A binder for this site on the bacterial Lcl C-terminal domain-containing protein faced a mixed chemical problem. The target's strands presented tyrosine and tryptophan rings among polar side chains, with largely polar loops around them. Covering such a surface means fitting against the rings while replacing the hydrogen bonds that polar groups would otherwise make with water.

Target sequence: MRVENSLTKTYGKIKKIRGTNRFVARILRRDEVVIDRTTGLMWQQSSSTQAMAYPMAMTWVHYLNKCGFAGFTDWRLPTLEEALTLLQDSPSSAGLYIDPIFNAKQRLWMWTSERGNADLAWYVNFNYGYSQLNCIKSSHNYVFAVRSRA

Starting minibinder, 94 residues: MKEKIDLSKFSKEELLELAKTSPEEKVKVKRVLGSVVFTKLPGGVEIHVDFVETEDGEVYALIETQEGYSALVPVDEEDIPKQVEALRKLAEEQ

Folding the sequences together gives this model.
Amino acid sequence: MRVENSLTKTYGKIKKIRGTNRFVARILRRDEVVIDRTTGLMWQQSSSTQAMAYPMAMTWVHYLNKCGFAGFTDWRLPTLEEALTLLQDSPSSAGLYIDPIFNAKQRLWMWTSERGNADLAWYVNFNYGYSQLNCIKSSHNYVFAVRSRA
Amino acid sequence: MKEKIDLSKFSKEELLELAKTSPEEKVKVKRVLGSVVFTKLPGGVEIHVDFVETEDGEVYALIETQEGYSALVPVDEEDIPKQVEALRKLAEEQ
Repeated sequence: MRVENSLTKTYGKIKKIRGTNRFVARILRRDEVVIDRTTGLMWQQSSSTQAMAYPMAMTWVHYLNKCGFAGFTDWRLPTLEEALTLLQDSPSSAGLYIDPIFNAKQRLWMWTSERGNADLAWYVNFNYGYSQLNCIKSSHNYVFAVRSRA
Repeated sequence: MKEKIDLSKFSKEELLELAKTSPEEKVKVKRVLGSVVFTKLPGGVEIHVDFVETEDGEVYALIETQEGYSALVPVDEEDIPKQVEALRKLAEEQ
């Protein structure tokens, strides 16, 4: 049985919602963030512009908080577990194992707050989809700050 | 090439030149078998050499820079410990 639907004759299709079902991009106080609906976390949309050693990464996060990035002062490095939730099984069209809603560089090495020991911390490599330990004093990785919502 | 490469004989400059050859297709890493990081290069260049098994079961040295250059170089898994030792000594040079 066919039911004629005259509403489609007079109304155009609604534009599809931007972003993924999991991730929502927002601009808060001129700053770009991504809300992860699965974890409830809020991320910066863009990484730091330069890779840096771990002590400098901690200073950089402290600066974000001092400036009130997106109106918040509780930014931090992600835990390894949190960073791994961003890791995809397949690369995006941009060639990275992370959702393209994130403004990641072509090669993204992300520091985490998880330490292997006093000299080592974990990072995630979104170029090739894995995690590894780096020396906190001499290795340089990017920073994507995160915060817990609520 | 189908030949395995022995990185223990490479200079820092040769490793950098290898990193500038990007693979055409991305391959996800399954596990890391060894790692060396070079931080004492001109211009603040940093090279990561991770010996990896990829999800398709192949073994490579992944040579990557913080500027986004990368190369996957086939290596013999049995030679990884000696290559790591040699590269670590090279990484300590001024």

All structures and shifts in binding described here came from computation, with no laboratory measurement. In each round, changes were made to the working design, the best binder so far, and judged against it.

## Round 1: Positions 50, 66 and 88

D50->N + Q66->S + R88->K was predicted to improve binding. On binder strand 2, N50 lay against target Y130 and hydrogen-bonded to it, as the aspartate had, but without the charge. In a binder loop, Q66 had only grazed target W109, whereas S66 made a backbone hydrogen bond to target R107. The binder's helical position 88 had no lasting contact either way.

Elsewhere, binder S35 met target Q132 and binder E64 gained a hydrogen bond to target Y130, while binder L72 left target Y128. A neutral amide may have been easier to bury beside a ring, though no change was tested alone. All three were carried forward.

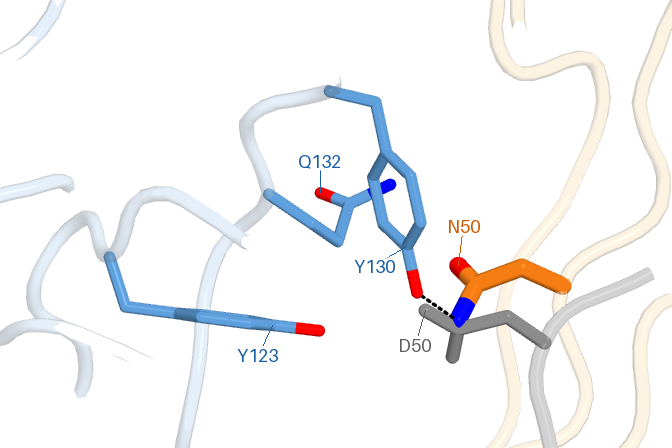
D50->N beside target Y123, Y130 and Q132, with the old side chain gray, the new one orange and target residues blue. The close-ups each come from a single predicted structure, whose polar contacts are dashed; the text counts only contacts that most of the models share.

## Round 2: Positions 35, 46 and 50

With S35->A + E46->D + N50->F, the modelled interaction got much weaker, and the binder could not be placed reliably. Previously, S35 on strand 1 had touched target Q132, loop residue E46 had hydrogen-bonded to target H140, and N50 to target Y130. The shorter acid may have fallen out of reach, and phenylalanine could not supply the amide's hydrogen bond.

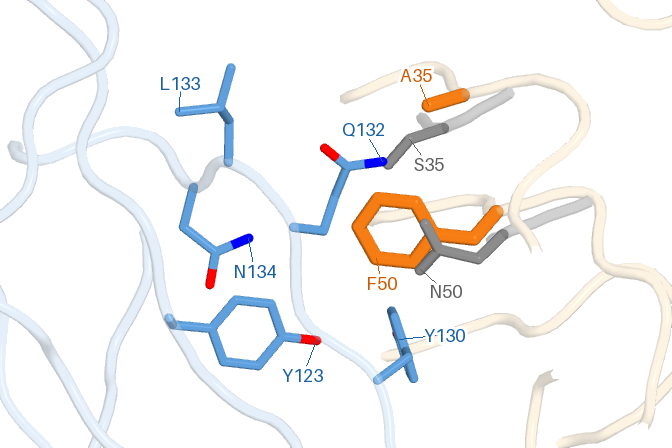
N50->F + S35->A near target Y123, Y130, Q132, L133 and N134.

## Round 3: Position 70

S70->I made binding far less likely, by the model. This strand 4 serine had both touched target Y128 and hydrogen-bonded to it. Isoleucine kept only the packing, and binder K28 lost contact with target G129. Extra nonpolar bulk was apparently a poor substitute for a small hydroxyl.

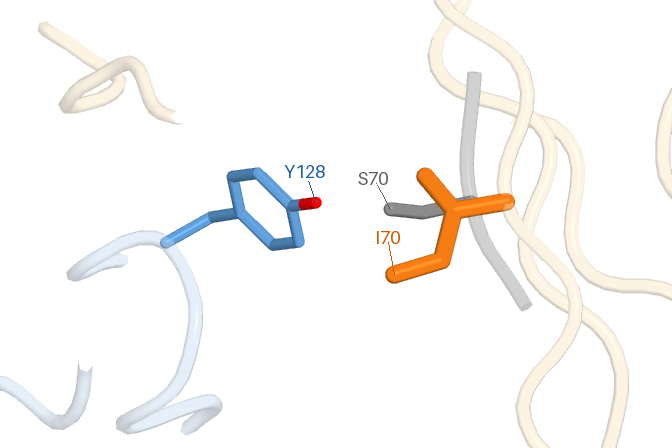
S70->I beside target Y128.

## Round 4: Position 64

E64->D was predicted to impair binding severely. From strand 3, glutamate had lain against target W109 and Y128 while hydrogen-bonding to target N125 and Y130. Aspartate, one methylene shorter, retained only W109 and N125, and binder K28 again left target G129. Since the charge was unchanged, reach probably mattered.

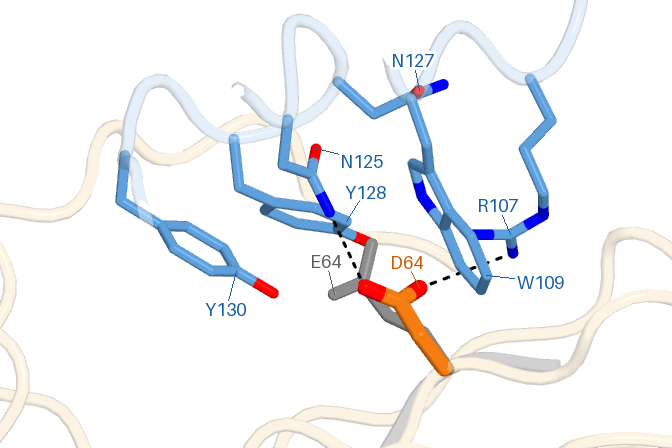
E64->D among target W109, N125, Y128 and Y130.

## Round 5: Positions 29, 39 and 50

V29->W + T39->R + N50->K greatly weakened the modelled interaction and left no dependable arrangement of the complex. Binder loop residue V29 had paired its backbone with that of target Y128 and, like N50, rested on target Y130. T39 had touched target S138 from another loop. Three larger side chains may have crowded these sites.

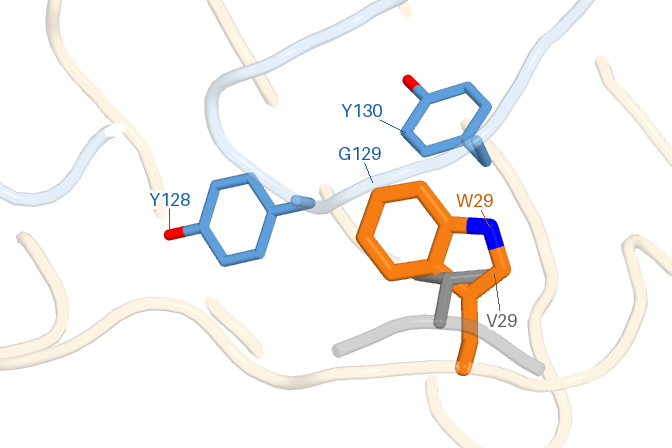
V29->W, laid onto the working design's pose, near target Y128, G129 and Y130.

## Round 6: Positions 26, 27 and 50

By the model, K26->M + V27->L + N50->I was much less likely to bind. Binder loop residue K26 had hydrogen-bonded to the target backbone at G95 and N127, whereas methionine merely rested on target P91 and G95. V27 had packed against target Y128, but leucine only brushed it and target Y97. I50 still touched target Y130, without a hydrogen bond. The lost polar bonds and looser packing could each have contributed.

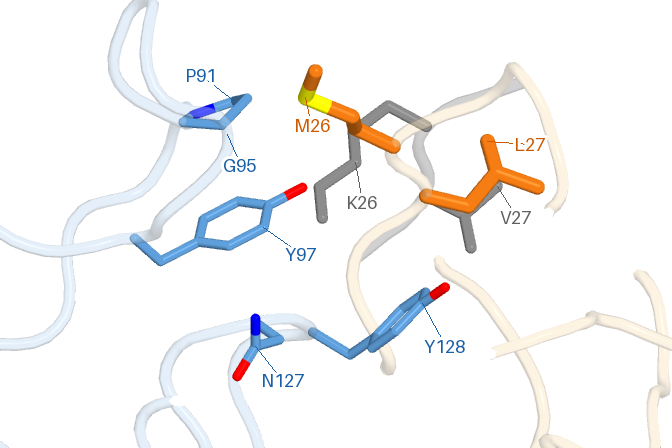
K26->M + V27->L near target P91, G95, Y97, N127 and Y128.

## Round 7: Positions 26, 28 and 66

K26->Q + K28->H + S66->Q sharply impaired predicted binding, leaving the binder's placement uncertain. Binder K28 had formed a salt bridge with target D89 and a hydrogen bond to the backbone of target Q88. Replacing it and K26 removed two long, positive donors that plausibly anchored the binder to the target's loops. Position 66 reverted to its starting residue.

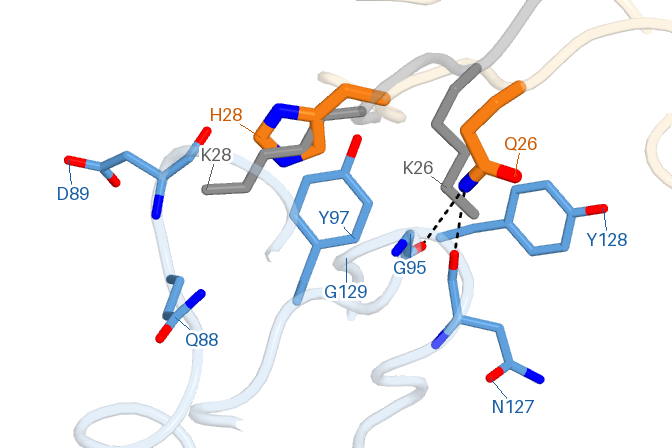
K28->H + K26->Q near target Q88, D89, G95, Y97 and N127.

## Round 8: Position 64

The modelled interaction became far weaker with E64->F. Phenylalanine touched target W109 but lost target Y128 and the hydrogen bonds to target N125 and Y130. Binder V32 gained contact with target Q132, but binder K28, S35 and H48 lost their respective links to target Q88, Q132 and W109. Together with round 4, this suggested that the aromatic patch favored a polar group with sufficient reach.

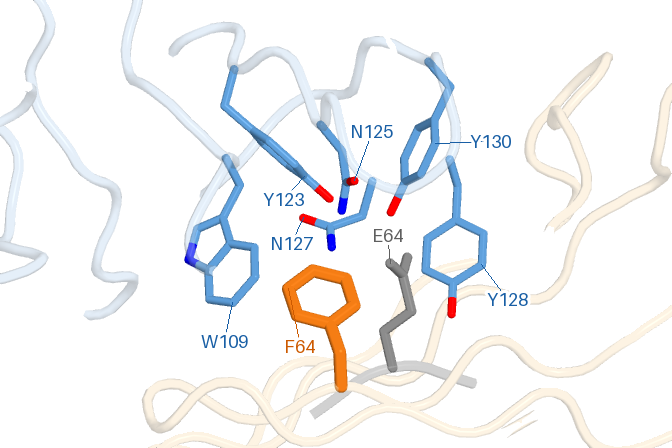
E64->F among target W109, Y123, N125, Y128 and Y130.

## Round 9: Positions 50, 64 and 66

N50->Q + E64->Q + S66->D was predicted to impair binding greatly, and no trustworthy complex emerged. The changes lengthened the amide facing target Y130, neutralized the acid bonded to target N125 and Y130, and put an acid where serine had met target R107. These modest-looking changes may have upset the hydrogen-bond network, but their effects could not be separated.

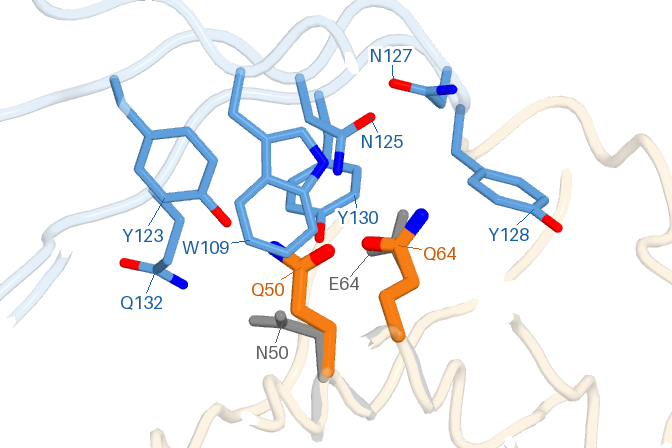
E64->Q + N50->Q, laid onto the working design's pose, near target W109, N125, Y128, Y130 and Q132.

## Round 10: Positions 46, 48 and 62

E46->K + H48->F + L62->A left the design far less likely to bind, by the model, with no well-defined position on the target. A charge was reversed beside target H140, and the strand 2 histidine on target W109 became nonpolar. The strand 3 leucine covering target Y128 and Y130 was also trimmed, possibly leaving a gap.

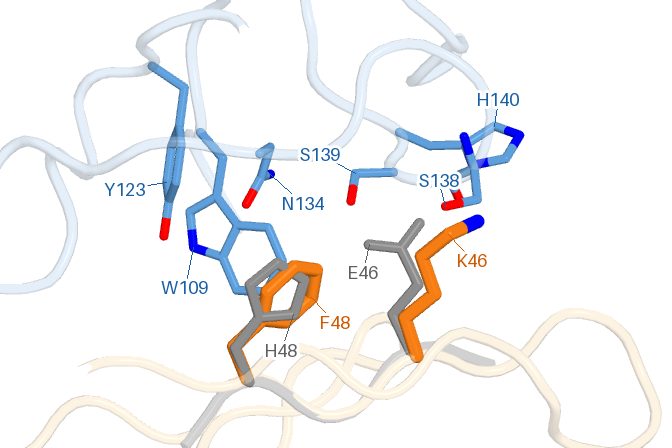
E46->K + H48->F, laid onto the working design's pose, near target W109, Y123, S139 and H140.

## Round 11: Positions 25, 27 and 60

With E25->R + V27->I + Y60->L, the modelled interaction got stronger. Binder I27 kept valine's packing against target Y128 and added a backbone hydrogen bond to target Y97, although binder L62 lost contact with target Y130. Binder positions 25, in the loop, and 60, on strand 3, had no persistent target contact before or after. A better-seated loop was one possible explanation, and all three changes entered the working design.

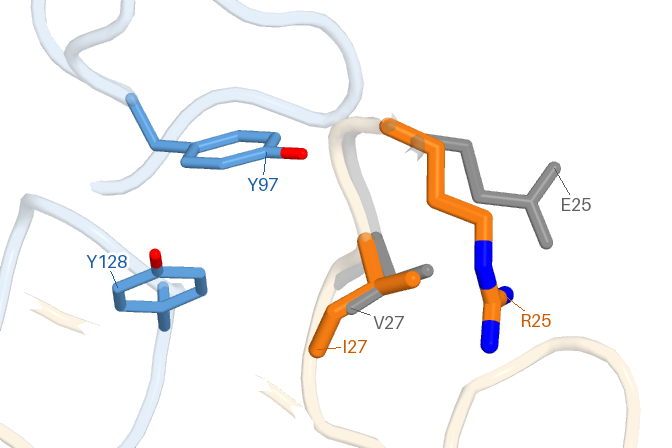
V27->I + E25->R with target Y97 and Y128.

## Round 12: Position 48

H48->R was predicted to improve binding. Histidine had simply rested on target W109. Arginine covered target W109 and Y123 and hydrogen-bonded to target N134, N141 and the backbone of H140. Binder E46 exchanged its bond to the side chain of target H140 for one to target S139, and binder L62 regained target Y130. Arginine's flat, donor-rich guanidinium group probably suited this meeting of rings and polar groups. The change was kept.

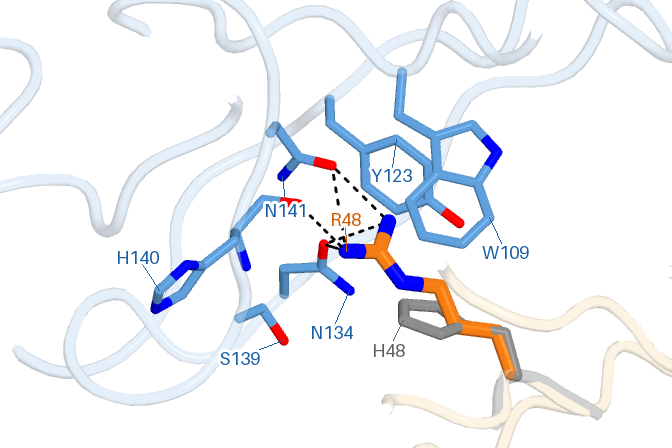
H48->R among target W109, Y123, N134, H140 and N141.

## Round 13: Position 39

T39->Q made binding less likely, by the model. Glutamine preserved threonine's contact with target S138 and added hydrogen bonds to target S138 and S139. Meanwhile, binder S66 traded its backbone bond to target R107 for contact with target W109. These contacts did not clearly explain the decline.

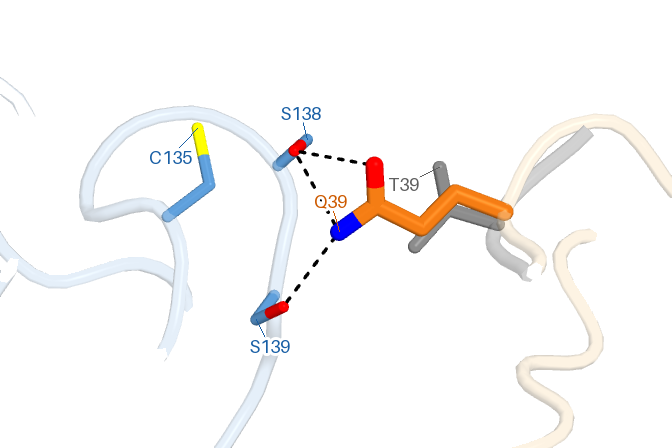
T39->Q beside target C135, S138 and S139.

## Round 14: Positions 28, 46 and 70

K28->A + E46->Q + S70->T made the modelled interaction much weaker. Alanine lost all of lysine's steady contacts, including the salt bridge to target D89. Q46 touched target H140 and T70 touched target Y128, but neither kept its predecessor's hydrogen bonding. Binder V29 also lost its backbone pairing and packing with target Y128, and binder K26 its packing against target G95, suggesting that the whole loop had loosened.

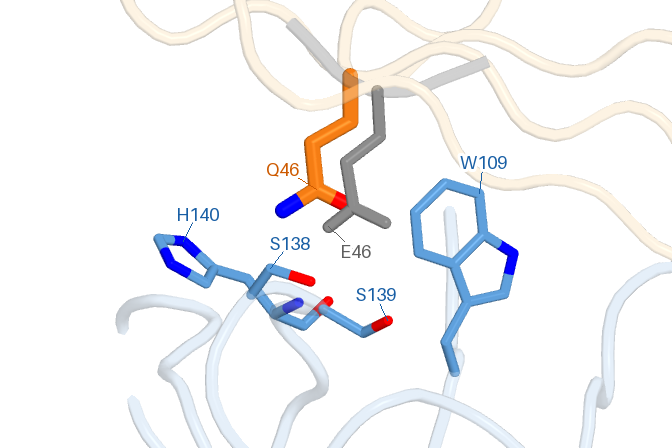
E46->Q near target W109, S138, S139 and H140.

## Round 15: Positions 37, 48 and 64

V37->L + R48->K + E64->F was predicted to impair binding heavily, and the bound arrangement was unresolved. On binder strand 1, V37 had only skimmed target N134 and S139. Lysine kept arginine's charge without its flat array of donors. However, E64->F had already been damaging alone, so little could be inferred about the other two changes.

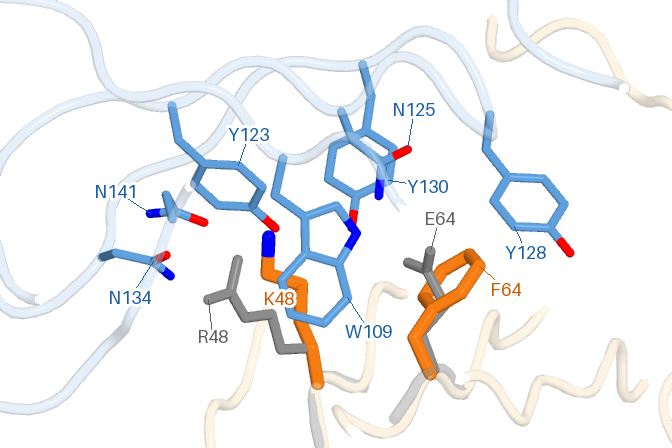
R48->K + E64->F, laid onto the working design's pose, near target W109, Y123, N125, Y130, N134 and N141.

## What the target favored

The best design came from round 12 and carried E25->R + V27->I + H48->R + D50->N + Y60->L + Q66->S + R88->K. Its interface was modelled with confidence, and its predicted binding was far stronger than the starting design's.

Final sequence: MKEKIDLSKFSKEELLELAKTSPERKIKVKRVLGSVVFTKLPGGVEIRVNFVETEDGEVLALIETSEGYSALVPVDEEDIPKQVEALKKLAEEQ

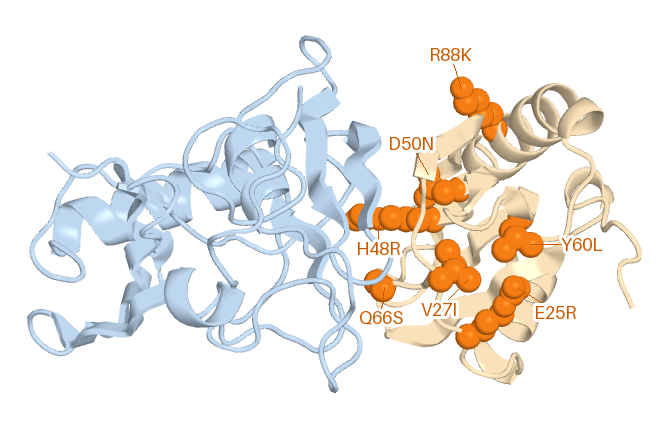
The final complex, with the target pale blue, the binder pale orange and side chains that differ from the start as orange spheres.

The predictions favored binder side chains that could lie against the target's rings while also making hydrogen bonds. Single changes gave the clearest support: arginine at 48 for target W109, Y123 and their polar neighbors, glutamate at 64 to span target W109, N125, Y128 and Y130, and serine at 70 for target Y128.

Combined changes gave less specific support for the rest. The favored binder had lysines at 26 and 28 for the target's loop backbone and D89, and branched nonpolar residues at 27, 29 and 62 around target Y128 and Y130. It also had asparagine at 50 for target Y130 and glutamate at 46 for target S139 and H140.

The predictions argued against trading hydrogen-bonding residues for hydrophobic bulk, shortening E64 or removing the loop lysines. They also preferred threonine to glutamine at binder position 39, where added hydrogen bonds did not bring stronger modelled binding.